Fitting a minibinder to a sheet of aromatics and charges

How does a binder cover exposed aromatic rings when charged side chains lie between them? Burying a ring is usually favorable, but burying a charge without a partner is costly. This site, on a carbohydrate-binding domain-containing protein from Cytophagaceae, mixes tryptophans and tyrosines with lysines and acids.

Target sequence: MKTFIFSILLVTSCRAFAQTPIDLKTLIGKPREVAEQQLTAWNIPVTPSTDDTGLWVGYDEGIQIKFKKDIITTIWIEFTDRRSGAFPFVVDAVVTPNVDIRNVVKVLGNPSETEEGFTIGDKTSGWVKWITKAYQLHCQVSDSEIYMVTLMEPDWYPGKD

Starting minibinder: MVKVTVKGKTVTVDVEAPKPRILKIFLIKDDEGREYLIRVKIEYDEDEDEYEITVFVNDEDGHLKVKEKTVPAEDIDSVEIDVD

Predicted structure:
Amino acid sequence: MKTFIFSILLVTSCRAFAQTPIDLKTLIGKPREVAEQQLTAWNIPVTPSTDDTGLWVGYDEGIQIKFKKDIITTIWIEFTDRRSGAFPFVVDAVVTPNVDIRNVVKVLGNPSETEEGFTIGDKTSGWVKWITKAYQLHCQVSDSEIYMVTLMEPDWYPGKD
Amino acid sequence: MVKVTVKGKTVTVDVEAPKPRILKIFLIKDDEGREYLIRVKIEYDEDEDEYEITVFVNDEDGHLKVKEKTVPAEDIDSVEIDVD
């Protein structure tokens, strides 16, 4: 009885430490050491690219992480099933695989930028972007569904070193 | 080998026979300092004796371009793909 109760309590204690929901935008601007701890806690396996220590790749998960000077600056996440896997992705709990972009707009508000000629809700392909104080969020959209996401540092601009 | 050119920069993927799938990932810079993520996927189609090559290119802003090419297996060592 007491030994069985003690074992049950240990299992219950493990369950009581429920995992923090995955939220990749929290990694932007974090140092490599913090990123390693958090990715391990989320059970997201990534490895350094063979020839580029500034790139980590999750080949089966469809995630790539870029560092500059040991700081995460960019994360690419692929939702398509192109043998890279479908990665569960959480940005404010609404950006997930197969999510309709209109549902994301309801939660995040109007995008800061939208591809020229693209209208949200059309069956065409395009992109939309939100710029916040903590990150930028870029979404590739086709048939109203998000199929790829890119997270960037908040002050990113094309060609930033 | 498969040569992929993006913004005037070339990466190569050596195809060792006979693997069903190869995925190689590169990070390159163009002459303006802009970075591009290149994913080269090469799949062998045993029934047709062909390779299907798919190239995914993302810039730092996340914009994606995709280019596909299918070649007979005998031609795999002379493939060139240019992605604008």

All structures and binding changes here are computed, not measured. Each variant modifies the parent sequence, the best design so far, and changes are always to the binder.

What happens with arginine 34 to histidine and leucine 37 to tyrosine? Arg34 rests on the target's Pro158, and Leu37 on its Leu55, Gln64 and Trp76.

Prediction: The variant falls far behind, with no reliable pose. Tyrosine may crowd that patch, but either change could be responsible.

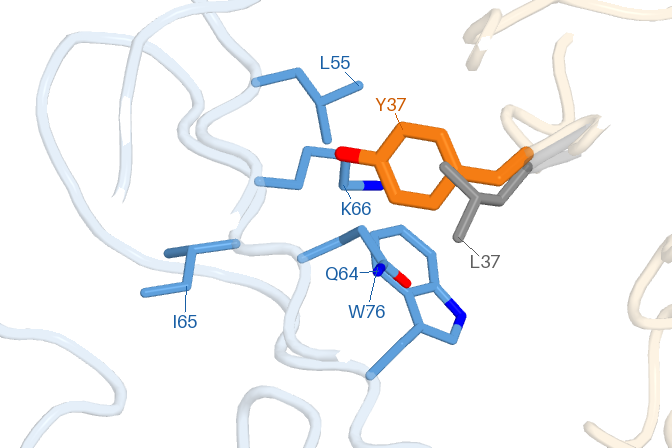
Leucine 37 to tyrosine on the parent pose, near target Leu55, Gln64 and Trp76, with the old side chain gray, the new orange and target residues blue. Only one of the repeated predictions is pictured each time, with dashes for its possible hydrogen bonds; some don't hold up in repeat predictions, and the text doesn't count them.

What about leucine 64 to serine? This strand residue lies against the target's Tyr147 and Met148.

Prediction: Binding is expected to be much tighter, and this becomes the parent sequence. Ser64 hydrogen bonds to target Gln140. Elsewhere, binder Arg21 pairs with target Asp81, and the backbone of binder Asp59 bonds to target Trp76, so the benefit may come from better overall seating.

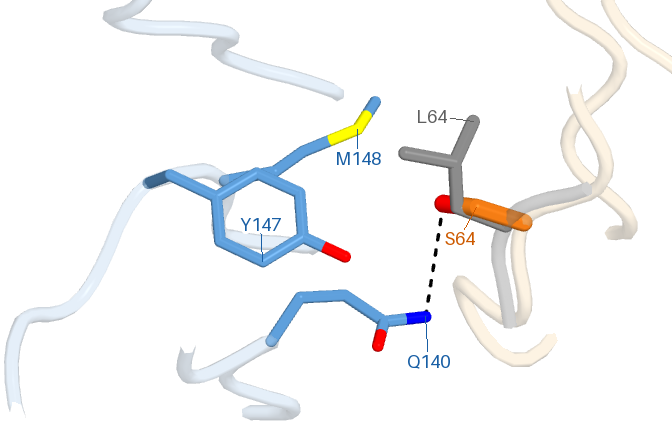
Leucine 64 to serine, with target Gln140, Tyr147 and Met148.

How does glutamate 60 to proline fare? This loop residue forms a salt bridge with target Lys66 and touches target Trp156.

Prediction: It comes out far behind. Proline contacts the target's Trp156 and Pro158, but the salt bridge goes, as do the binder's links from Asp59 to Trp76 and Asp61 to Lys129. Lost charge and a stiffer loop may both matter.

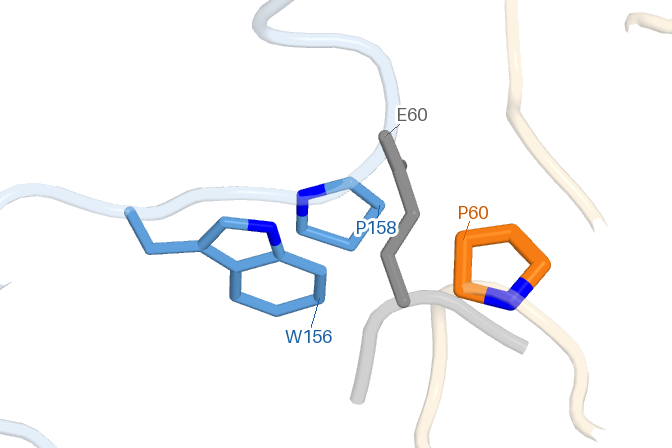
Glutamate 60 to proline on the new pose, with target Trp156 and Pro158.

What follows from arginine 39 to aspartate with glycine 62 to serine? Arg39 pairs with target Glu78, and the Gly62 backbone bonds to target Gln140.

Prediction: Much weaker binding is expected, and no convincing complex emerges. An acid facing Glu78 is a plausible cause, though losing glycine's flexibility could also hurt.

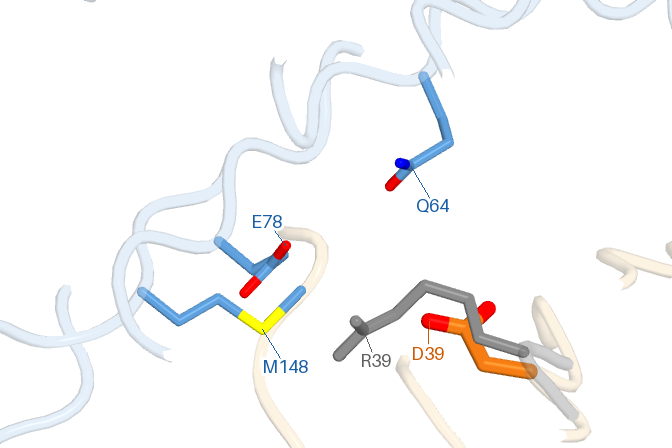
Arginine 39 to aspartate on the parent pose, with target Gln64, Glu78 and Met148.

And asparagine 58 to serine with serine 64 to lysine? Asn58 sits against the target's Trp76 and Met148, while Ser64 bonds to its Gln140.

Prediction: The pair ranks far below the parent sequence. Lys64 reaches the target's Glu78 and Met148, but Ser58 only grazes its neighbors. The new salt bridge may not repay the lost packing and hydrogen bond.

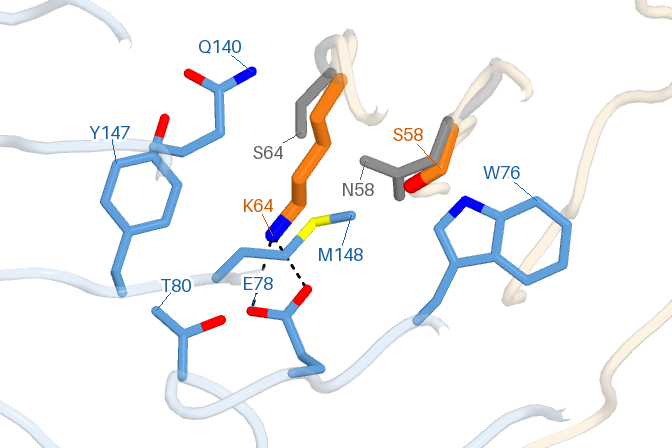
Asparagine 58 to serine and serine 64 to lysine, with target Trp76, Glu78, Gln140 and Met148.

What of asparagine 58 to aspartate with aspartate 61 to glutamine? Asn58 touches the target's Trp76 and Met148, and Asp61 pairs with its Lys129 beside Trp156.

Prediction: This variant is predicted to bind much more weakly and has no dependable pose. A charge against nonpolar groups at 58 could be costly, but the changes cannot be separated.

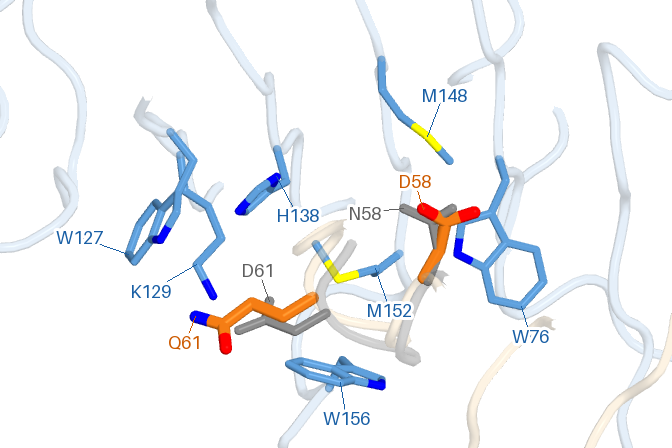
Asparagine 58 to aspartate and aspartate 61 to glutamine, with target Trp76, Lys129, Met148 and Trp156.

How about isoleucine 25 to phenylalanine with leucine 37 to histidine? Ile25 covers the target's Val57, Tyr59 and Gln64, and Leu37 its Leu55, Gln64 and Trp76.

Prediction: The design drops far back, its placement uncertain. Flat rings may fit poorly where branched side chains sat.

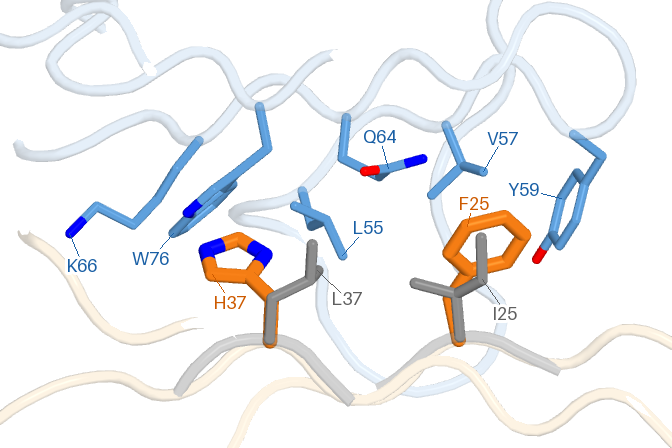
Isoleucine 25 to phenylalanine and leucine 37 to histidine on the parent pose, with target Leu55, Val57, Tyr59 and Trp76.

What do phenylalanine 56 to lysine and aspartate 61 to asparagine do? Phe56 has no consistent target contact, while Asp61 meets the target's Lys129 and Trp156.

Prediction: The variant comes out ahead, and both changes carry forward. Lys56 pairs with target Glu78, while binder Arg39 switches from Glu78 to the target's Gln64 and Asp81. Asn61 hydrogen bonds to Lys129 and stays against Trp156. Extra positive charge probably suits the acidic patch, though either change could contribute.

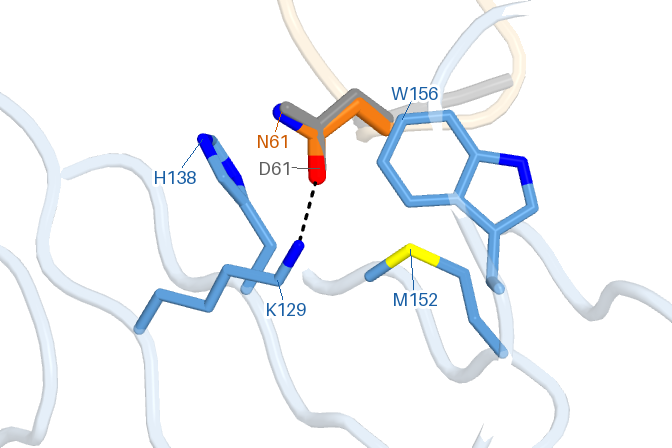
Aspartate 61 to asparagine, with target Lys129, His138, Met152 and Trp156.

What happens with glutamate 35 to arginine? Glu35 forms a salt bridge with target Lys66.

Prediction: Modelled binding is much weaker, with no trustworthy pose. The reversal likely replaces attraction with repulsion.

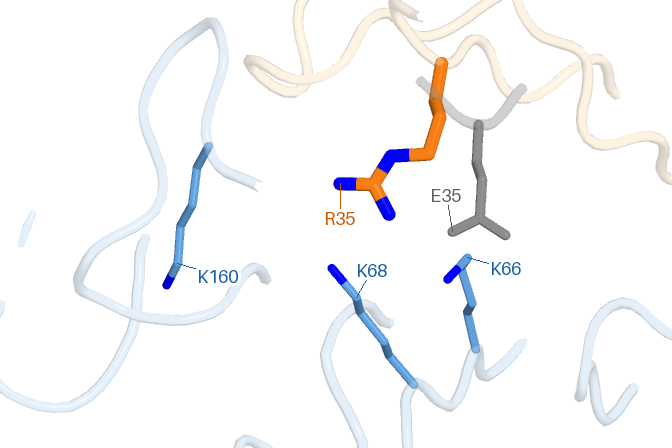
Glutamate 35 to arginine, with target Lys66, Lys68 and Lys160.

And glutamate 60 to leucine? Glu60 also pairs with target Lys66, while touching Trp156.

Prediction: This lands far behind. Leucine packs against the target's Thr150, Met152 and Trp156 and makes a backbone bond to its His138, but the binder shifts and loses contacts with Asp81, Leu55 and Trp76. As with proline, the missing salt bridge suggests that the acid helps position the binder.

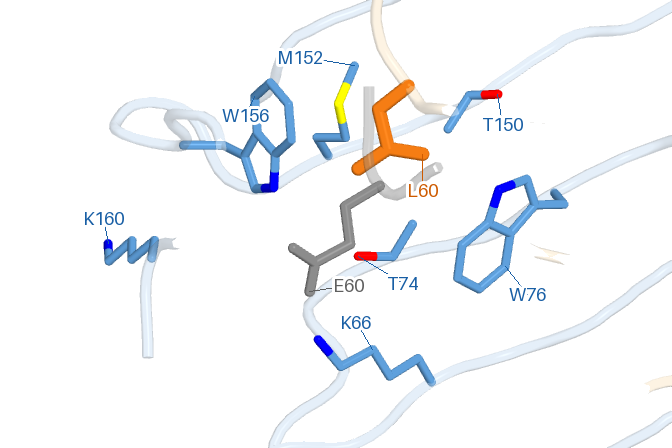
Glutamate 60 to leucine, with target Lys66, Thr150, Met152 and Trp156.

What about asparagine 58 to glutamine with serine 64 to leucine? Asn58 now touches target Met148, and Ser64 bonds to target Gln140.

Prediction: The pair is predicted to bind more tightly and becomes the parent sequence. Gln58 lies on target Trp76, Leu64 covers the target's Tyr147 and Met148, and binder Arg39 returns from Asp81 to Glu78. Since removing this leucine helped earlier, its value may depend on its neighbors, or glutamine may supply the gain.

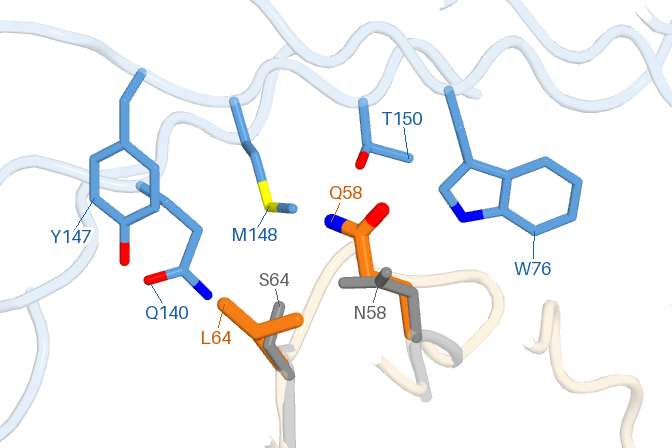
Asparagine 58 to glutamine and serine 64 to leucine, with target Trp76, Gln140, Tyr147 and Met148.

How does asparagine 61 to aspartate compare? Asn61 bonds to the target's Lys129 and touches its Met152 and Trp156.

Prediction: It comes out behind. Aspartate restores the Lys129 salt bridge but loses the Met152 contact. A neutral amide may be easier to bury beside these nonpolar groups.

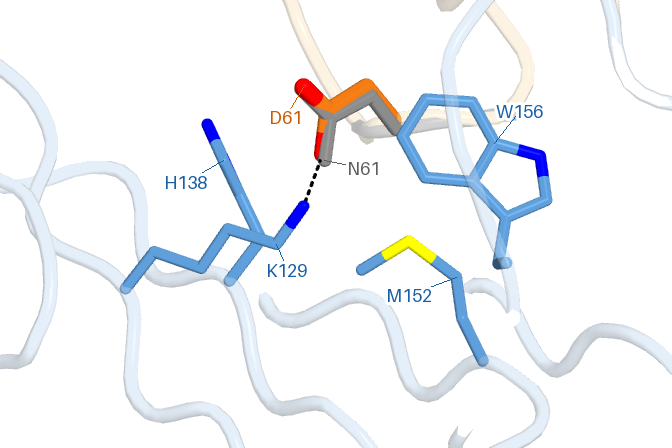
Asparagine 61 to aspartate, with target Lys129, Met152 and Trp156.

What follows from leucine 27 to isoleucine with leucine 37 to tyrosine? Leu27 touches the target's Asp52, Leu55, Lys66 and Trp76, and Leu37 shares Leu55 and Trp76 while also meeting Gln64.

Prediction: Computed binding weakens greatly. Tyr37 bonds to Lys66 and stays on Trp76, but Ile27 hardly reaches the target. The binder moves, taking its Leu23 and Ile25 off target Tyr59, which suggests a poor shape match.

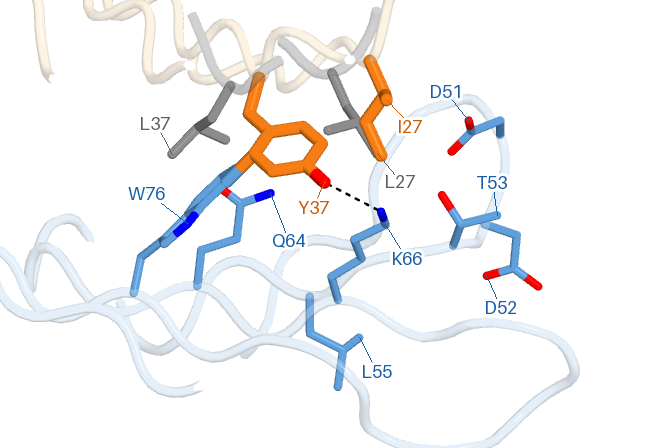
Leucine 27 to isoleucine and leucine 37 to tyrosine, with target Asp52, Leu55, Lys66 and Trp76.

And leucine 37 to tyrosine with asparagine 61 to leucine? Leu37 sits on the target's Leu55, Gln64 and Trp76, and Asn61 meets its Lys129, Met152 and Trp156.

Prediction: The variant trails by a wide margin. Tyr37 bonds to target Lys66, and Leu61 packs against the target's His138, Met152 and Trp156 but loses the Lys129 bond. The pose shifts, pulling binder Ile25 off target Tyr59. Tyrosine's bulk is a recurring suspect, though it is never tested alone.

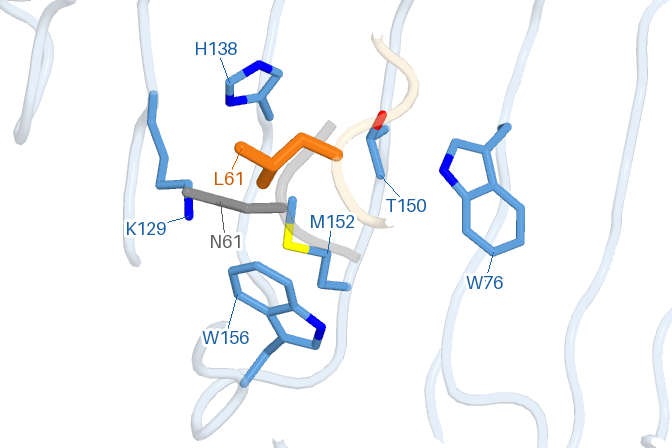
Asparagine 61 to leucine, with target Lys129, His138, Met152 and Trp156.

What of leucine 37 to asparagine with glutamate 60 to isoleucine? Leu37 covers the patch around target Trp76, and Glu60 meets the target's Lys66 and Trp156.

Prediction: The result is far behind, without a credible pose. Losing nonpolar packing and a salt bridge together could explain it.

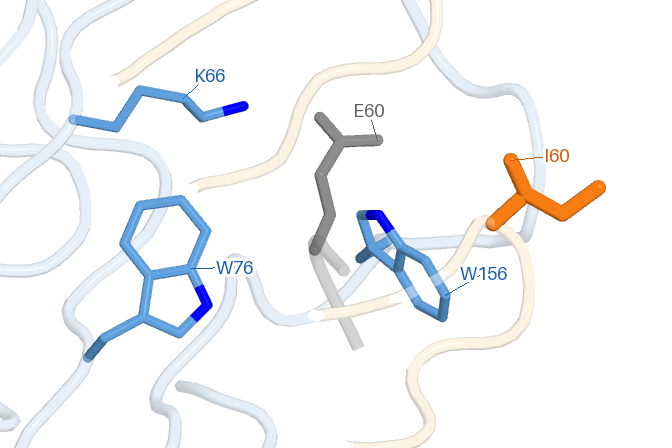
Glutamate 60 to isoleucine on the parent pose, with target Lys66, Trp76 and Trp156.

How does leucine 64 to phenylalanine fare? Leu64 rests on the target's Tyr147 and Met148.

Prediction: Weaker binding is expected. The ring keeps those contacts and adds target Gln140, but the binder's Leu23 and Ile25 trade target Tyr59 for Glu61. The extra bulk may nudge the binder out of position.

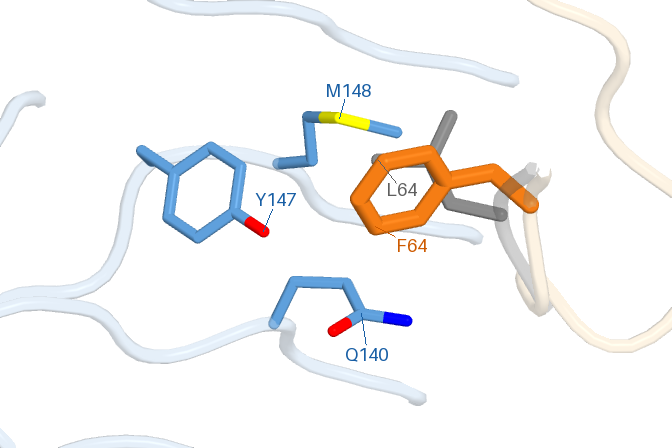
Leucine 64 to phenylalanine, with target Gln140, Tyr147 and Met148.

The best design overall carries phenylalanine 56 to lysine, asparagine 58 to glutamine and aspartate 61 to asparagine, with leucine back at 64. It comes out far ahead of the start in the prediction, with a confidently modelled interface.

Final sequence: MVKVTVKGKTVTVDVEAPKPRILKIFLIKDDEGREYLIRVKIEYDEDEDEYEITVKVQDENGHLKVKEKTVPAEDIDSVEIDVD

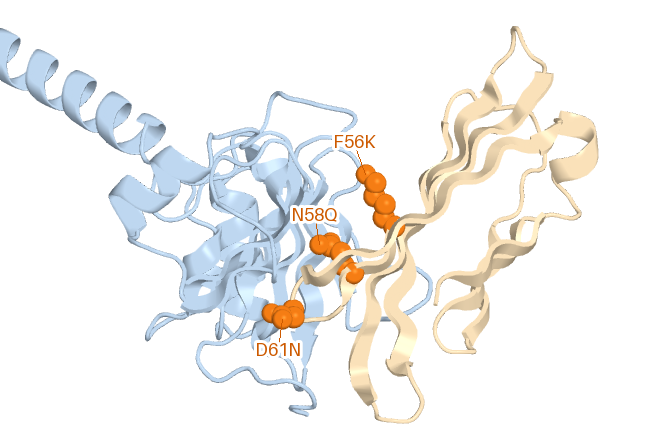
The final complex, target pale blue and binder pale orange, with side chains that differ from the start as orange spheres.

The predictions favor branched nonpolar side chains at binder positions 23, 25, 27 and 37, covering the target's Tyr59, Val57, Leu55 and Trp76. They favor acids at 35 and 60 facing target Lys66, and positive charges at 21, 39, 41 and 56 facing the target's Glu78 and Asp81, although several of these positions are never varied.

Neutral amides are preferred at 58, against target Trp76, and at 61, between the target's Lys129, Met152 and Trp156. Binder His63 stays against the target's Trp127 and His138 throughout, and 64 takes leucine or serine depending on context. The predictions argue against reversing paired charges, trading Glu60 for nonpolar contact, and placing rings at 64 or, less certainly, at 25 and 37.